How can a small helical protein grip a surface where greasy side chains lie among polar and charged ones? Covering nonpolar groups releases water, but burying a polar group is costly unless it finds a new partner. That is the problem at this site on a SAM-dependent methyltransferase from a Candidatus Woesearchaeota archaeon, and the binder is a 64-residue minibinder.

Target: MKSKLRFISNFIKNPKEVAAISTSSRYTINKIIENIDFENAACIVEYGPGVGTITKEILENMNSDAKLICFELNQEFCKHLSDSLKDPRLVVVNDTVENLDFHLKKLKIKNIDYAFSGIPFSLIKEKNKKIIVRKTRDYLRDGGKFIVYQYSTHMKKYLRIYFNKVSINFEPRNLPPTFIMVCEKI

Starting binder: MEEVFDVLDQDELFTLGGAMILNYGRTGDLADKEETLEFAREAMRRAPDYREEYQFYYDYVMNN

Computed backbone of the complex, before any changes:
Amino acid sequence: MKSKLRFISNFIKNPKEVAAISTSSRYTINKIIENIDFENAACIVEYGPGVGTITKEILENMNSDAKLICFELNQEFCKHLSDSLKDPRLVVVNDTVENLDFHLKKLKIKNIDYAFSGIPFSLIKEKNKKIIVRKTRDYLRDGGKFIVYQYSTHMKKYLRIYFNKVSINFEPRNLPPTFIMVCEKI
Amino acid sequence: MEEVFDVLDQDELFTLGGAMILNYGRTGDLADKEETLEFAREAMRRAPDYREEYQFYYDYVMNN
Repeated sequence: MKSKLRFISNFIKNPKEVAAISTSSRYTINKIIENIDFENAACIVEYGPGVGTITKEILENMNSDAKLICFELNQEFCKHLSDSLKDPRLVVVNDTVENLDFHLKKLKIKNIDYAFSGIPFSLIKEKNKKIIVRKTRDYLRDGGKFIVYQYSTHMKKYLRIYFNKVSINFEPRNLPPTFIMVCEKI
Repeated sequence: MEEVFDVLDQDELFTLGGAMILNYGRTGDLADKEETLEFAREAMRRAPDYREEYQFYYDYVMNN
């Protein structure tokens, strides 16, 4: 019991160490990508790829003819993604997701098949959460999916404004546990 | 148990709950199960804004 309490106390005091170990577990990654028909996807977008852990998994599963468009505010992460992945299917956009429509029009993209989001929506104003969700829905092809992964379910209410089919998948093998909200445009 | 709710922020509480779930997964001990269920129940009471999240923690442990 003493070592168990000491272990829990260390977790409490050192959350950054825990986060570094568990930010994208294999179980979480698999649950995120299992909803995707990669063989038939022509265009995928990713919001907030960070260092590209999930980005790499998407690229490894994508068709040779498909495109992945990443939206990332952090210029260092953008440079890292471009330098480390070096994939002609990857387009890195150093801009806010709120400008999704501008960039997709510039790239002559009419529809997207799937959108992935690991951005910290809790740091985003309510109005801007709605803008991002609405624009994502508007660009999704019928039957396309928006996959949102977060440590809370607070986005469920915003997702349900624009999507009739929203499911929540719980993945406890991550620290903290992850909620994967799968939205289908139907 | 009550002390952690006075000291930890919400992100730290999510991490603690996750650690308790993983610990029970390793041990299979009924005492660890009950401690984790009690944590989730008390978390739902103290943090009603996050009741749904802790209900998921609770239901997972209850059914496994």

All structures and outcomes here come from computed predictions, and no affinity is measured. Each step makes one mutation in the template, the best binder so far.

Step 1. Binder E52, in helix 4, rests against and hydrogen-bonds to target T153 and forms a salt bridge with target K156. What happens to binding with E52D?

Result: Predicted binding decreases. The pose shifts, and D52 only grazes T153. Aspartate keeps the charge but is one carbon shorter, probably too short to serve these partners.

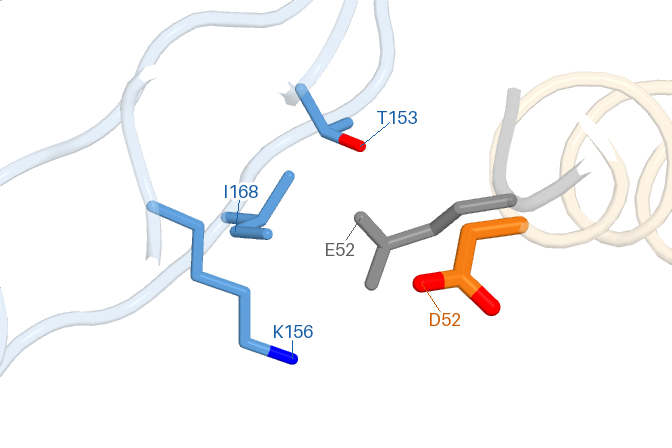
E52D near target T153, K156 and I168, with the old side chain gray, the new one orange and target residues blue. Only one of the repeated predictions is pictured each time, with dashes for its possible hydrogen bonds; the text goes by what most predictions agree on, which may be fewer bonds.

Step 2. Binder F56, also in helix 4, lies against target I168, F170 and F179. Does F56T reduce the binder's hold?

Result: No, the predicted hold is about the same, and the template keeps F56. Threonine still meets F170 and F179 but loses I168, so partial coverage seems enough in this setting.

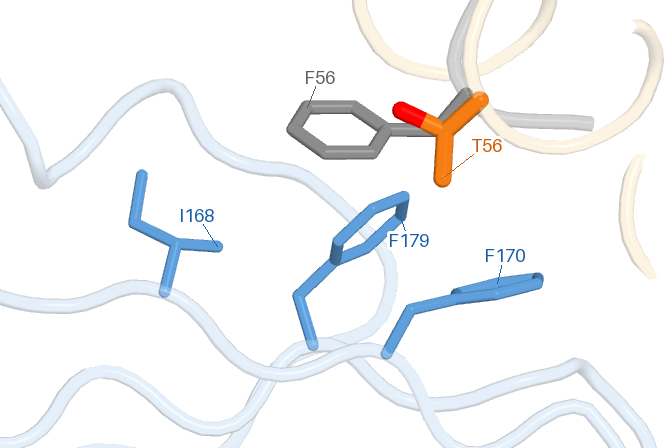
F56T with target I168, F170 and F179.

Step 3. Binder D32, in helix 3, forms a salt bridge with target K4. What is the likely effect of D32A?

Result: Likely a large loss in binding. The model cannot place the variant reliably. Alanine has no charge to offer the lysine, which may contribute.

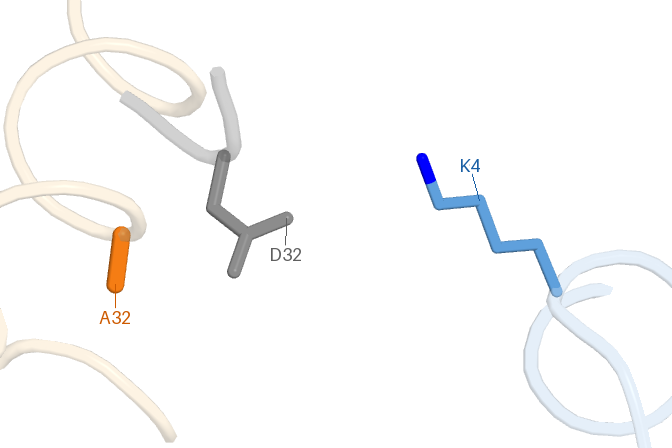
D32A beside target K4.

Step 4. Binder E53, in helix 4, touches target S152, T153 and F179, with hydrogen bonds to T153 that include its backbone. Does binding go down with E53F?

Result: Yes, it is predicted to drop sharply, and no dependable pose emerges. A rigid ring may be too bulky for this space.

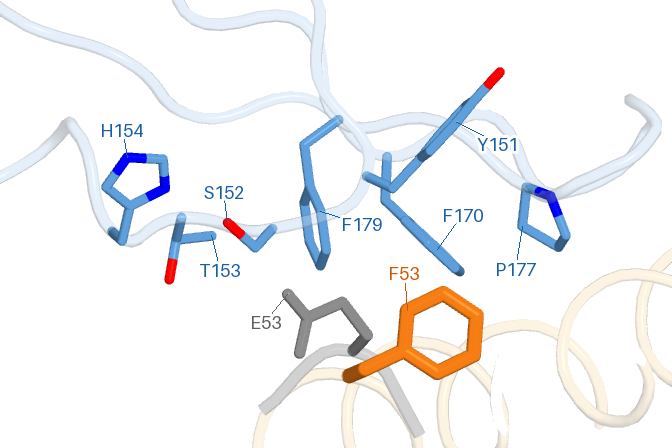
E53F among target S152, T153, F179 and their neighbors.

Step 5. Binder E12, in helix 2, only brushes target I12. Is E12Q worth synthesizing for tighter binding?

Result: Probably not; predicted binding looks unchanged, so the template stays. Q12 skims target F11 in a shifted pose. Binder L16 trades target I12 for F7 and F11, while the bridge from binder D32 to target K4 disappears. Gains and losses may cancel.

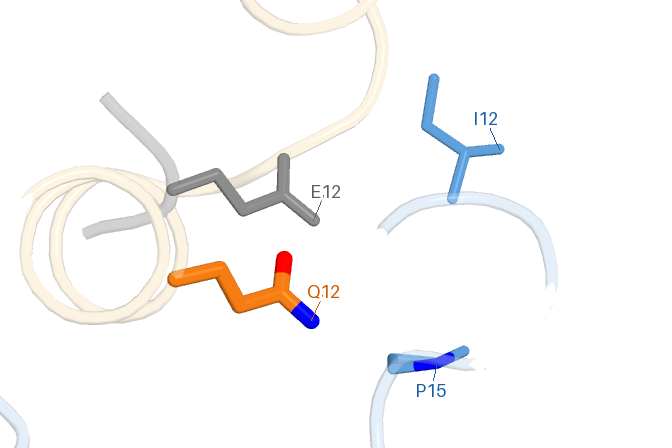
E12Q near target I12 and P15.

Step 6. Binder Y60, in helix 4, sits against target F170 and P172. What happens to binding with Y60Q?

Result: Predicted binding decreases steeply, leaving the placement uncertain. A flexible amide is probably a poor substitute for a flat aromatic face against phenylalanine and proline rings.

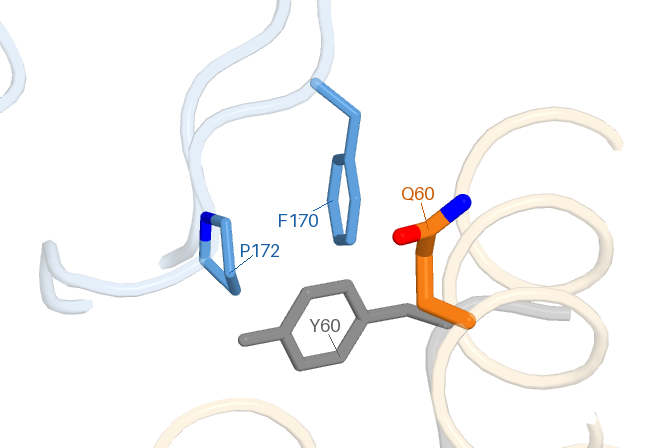
Y60Q with target F170 and P172, the variant laid onto the earlier design's pose.

Step 7. The template still has Y60 against target F170 and P172. Does Y60A weaken the hold?

Result: Yes, the predicted hold is greatly reduced. Alanine touches the same residues, but binder F14 loses target Y151 and binder L16 loses target I12. Both replacements at position 60 suggest that the ring's broad surface matters more than mere contact.

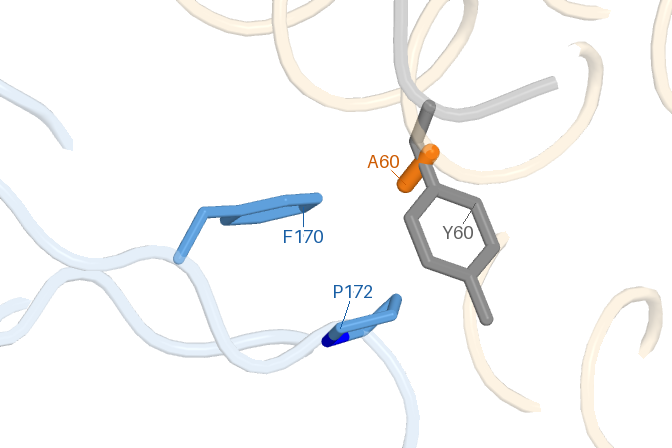
Y60A with target F170 and P172.

Step 8. Binder D32 pairs with target K4. What is the likely effect of D32E?

Result: Likely a large loss in binding, with no trustworthy pose. Since glutamate keeps the charge, charge alone cannot explain the preference for aspartate. Its exact reach or its role in the binder's fold may matter.

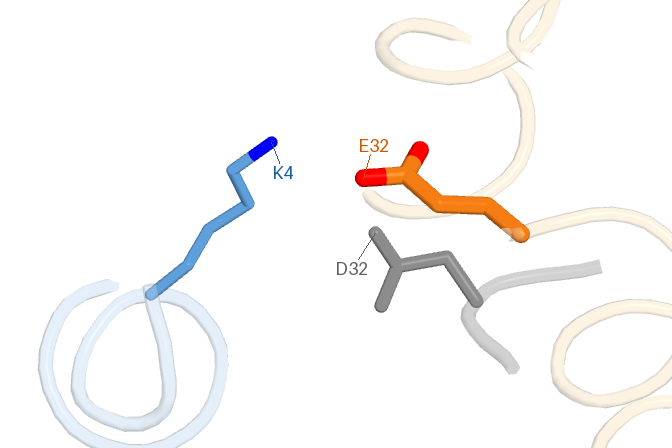
D32E beside target K4.

Step 9. Binder I21, in helix 2, makes only glancing contact with target F170 and P172. Does binding go down with I21N?

Result: Yes, the prediction falls sharply, and the complex has no reliable arrangement. Such light contacts do not explain this. Isoleucine may support the binder's own core, where a polar amide would fit poorly.

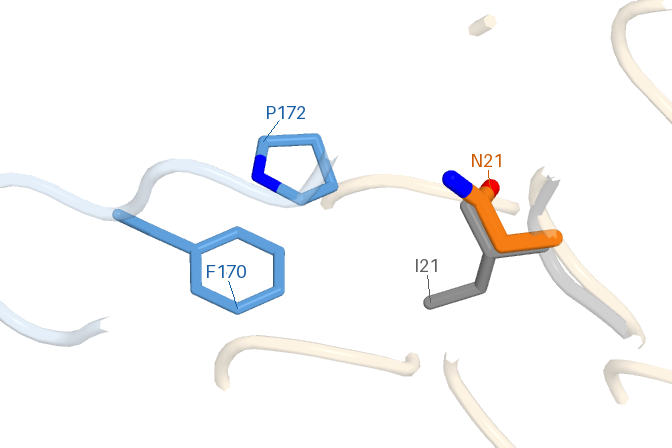
I21N near target F170 and P172, the variant laid onto the earlier design's pose.

Step 10. Binder Y57, in helix 4, nestles against target F170, P177 and F179. Is Y57W worth making for tighter binding?

Result: No, it is predicted to bind far worse, and its position on the target is unresolved. Tryptophan is still aromatic, but its larger double ring may not fit.

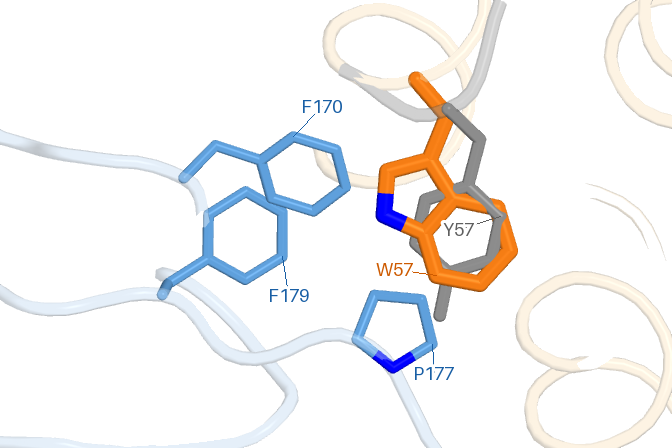
Y57W with target F170, P177 and F179.

Step 11. Binder F14, in helix 2, contacts target Y151, S152 and P176. What happens to binding with F14Y?

Result: Predicted binding decreases greatly, with no convincing pose. The only addition is a hydroxyl, which may crowd the site or be buried without a partner.

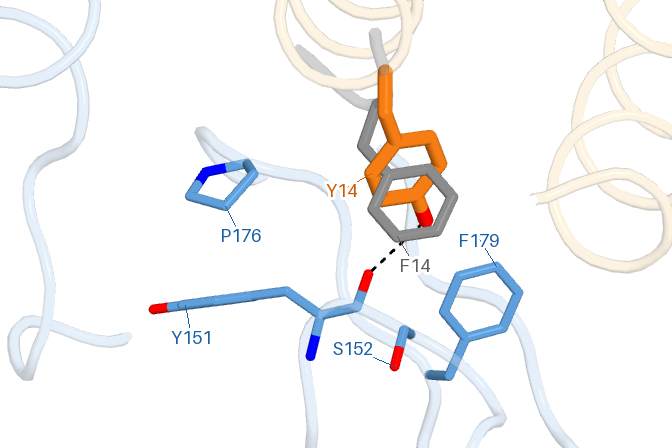
F14Y with target Y151, S152, P176 and F179.

Step 12. Binder Y57 again meets target F170, P177 and F179. Does Y57L loosen the hold?

Result: Yes, the modelled hold is much weaker. Leucine scarcely reaches F170, and binder F14 moves from target Y151 and P176 to P177 and F179. With both larger and smaller replacements faring badly, tyrosine's shape seems closely matched to the site.

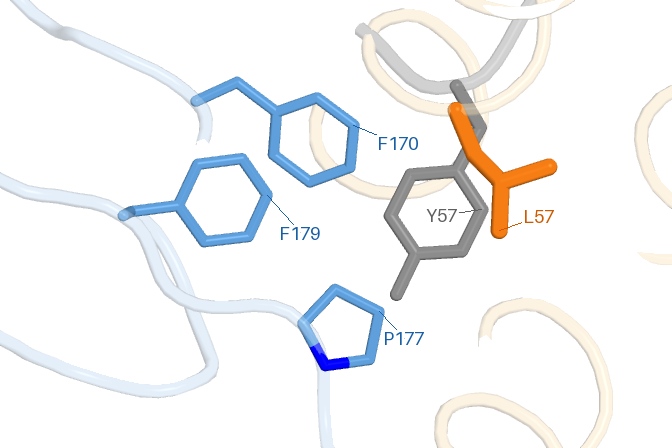
Y57L with target F170, P177 and F179.

Step 13. Binder E53 lies against target S152 and F179 and hydrogen-bonds to target T153. What is the likely effect of E53V?

Result: Likely a gain in binding, and E53V enters the template. Valine keeps S152 and F179 but gives up T153. Binder Y50 gains target S152, while binder Y57 loses F179. A compact nonpolar group may avoid both the cost of burying a charge and the bulk of phenylalanine.

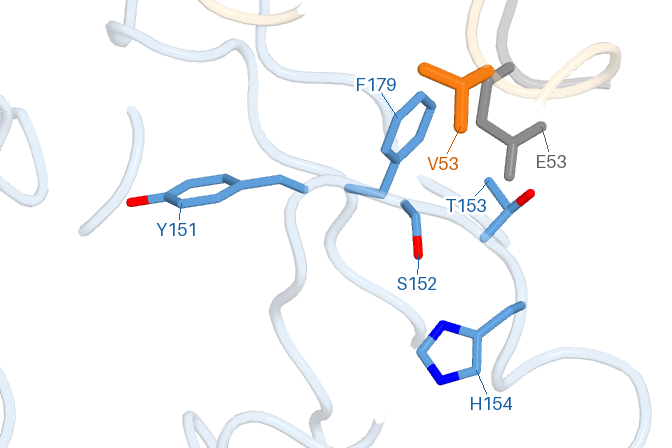
E53V among target Y151, S152, T153, H154 and F179.

Step 14. Binder L8, in a loop, has no consistent contact with the target. Does binding go down with L8F?

Result: No, predicted binding goes up, and the template now carries L8F with E53V. The ring settles against target K4 and I8, probably adding nonpolar contact with the isoleucine and the lysine's hydrocarbon stem.

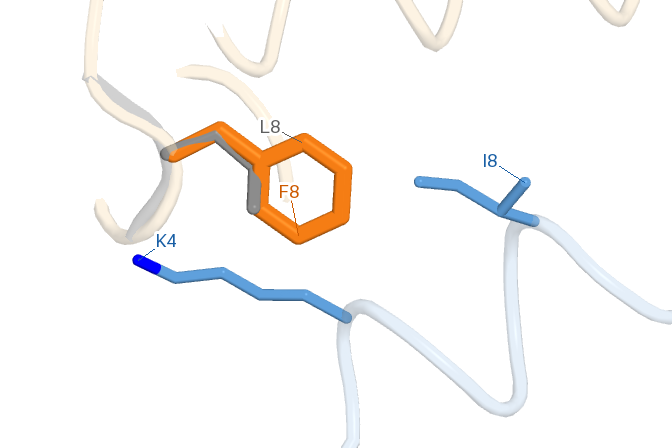
L8F with target K4 and I8, the old binder laid onto the new pose.

Step 15. Binder V53 touches target S152 and F179. With F8 in place, is V53E worth synthesizing for tighter binding?

Result: No, it is expected to bind worse. The hydrogen bonds to target T153 return, but binder Y50 loses target S152 and binder V7 loses target K4. Those bonds apparently do not repay the cost of taking a carboxylate out of water.

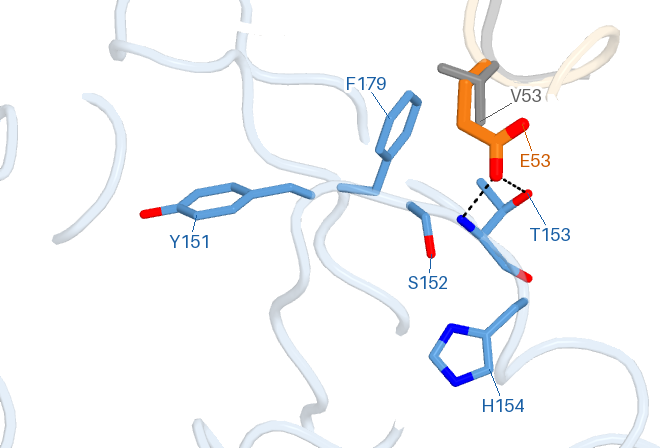
V53E among target Y151, S152, T153, H154 and F179.

Step 16. Binder F56 covers target I168, F170 and F179 in the template with F8 and V53. What happens to binding with F56T here?

Result: Predicted binding decreases sharply. Threonine leaves those partners for target P172 and P177, suggesting that helix 4 sits differently. The same mutation was tolerated in step 2, so its effect depends on the rest of the binder, although these contacts do not show why.

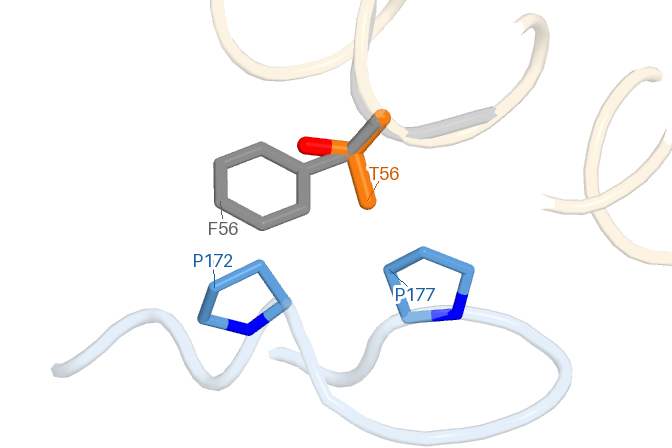
F56T with target P172 and P177, the old binder laid onto the new pose.

Step 17. Binder F14 rests against target Y151, S152 and P176. Does F14V reduce the hold?

Result: Yes, the predicted hold is reduced. Valine only skims target Y151, P176 and P177, the pose shifts, and binder V7 and F8 lose target K4. Valine probably underfills a space that phenylalanine fits and tyrosine may overfill.

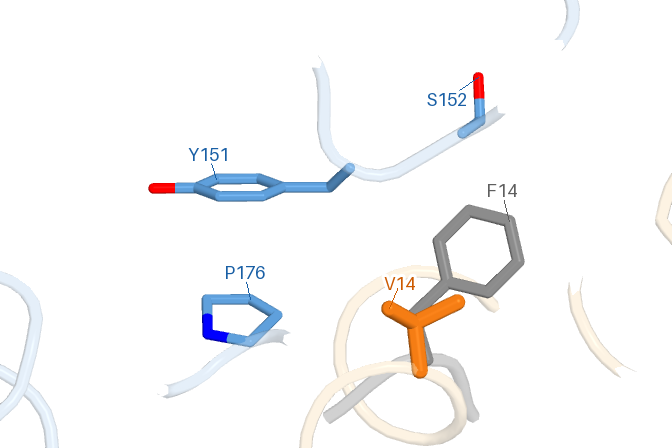
F14V with target Y151, S152 and P176.

Step 18. Binder E35, in helix 3, leans against target F11. What is the likely effect of E35G?

Result: Likely a large loss in binding, and the model finds no secure placement. Glycine removes the side chain and tends to destabilize helices, so lost contact, a looser fold or both could be responsible.

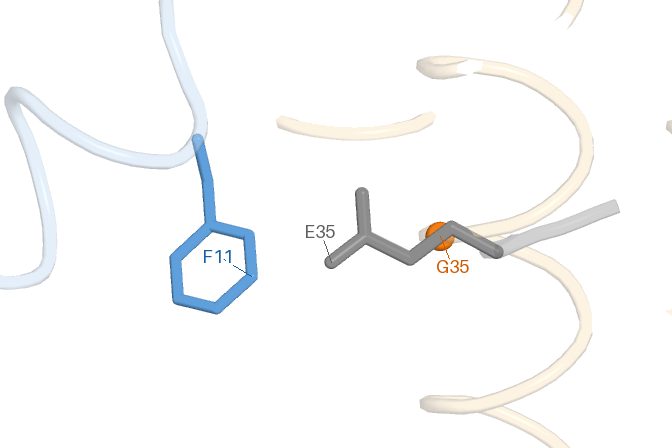
E35G beside target F11.

The best design overall is the template from step 14, carrying L8F and E53V. It is predicted to bind better than the starting binder, with a confidently modelled interface.

Final binder: MEEVFDVFDQDELFTLGGAMILNYGRTGDLADKEETLEFAREAMRRAPDYREVYQFYYDYVMNN

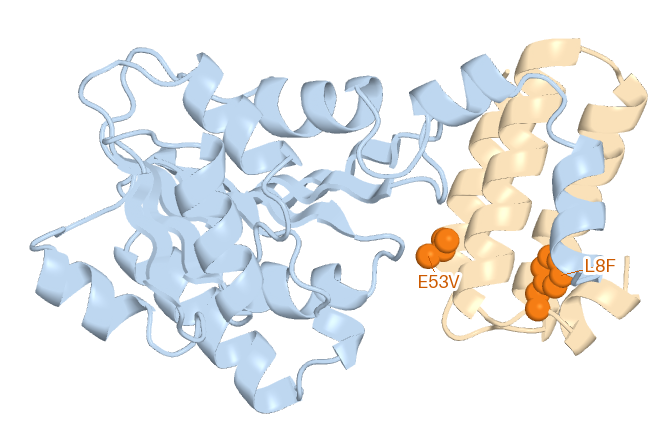
The final complex, with the target pale blue, the binder pale orange and the side chains that differ from the start as orange spheres.

What does this target want from a binder? The predictions favor well-fitted rings over its nonpolar strand and loop residues: binder F56, Y57 and Y60 around target F170, and binder F14 against target Y151, S152 and P176. Beside target F179, they favor a compact valine at binder position 53. On the target's helical patch, they favor phenylalanine at binder position 8 against K4 and I8, with binder E35 retained against F11.

Binder position 52 does better with glutamate, long enough to reach target T153 and K156. Binder I21 and D32 are also best retained, although neither is a prominent contact in the final model and their replacements were tested only in the starting binder.

The predictions argue against shrinking or enlarging the fitted rings, placing bulk or a negative charge at position 53, and putting glycine at position 35. They also caution against assuming that a swap is harmless because it keeps the charge, or because an earlier template tolerated it.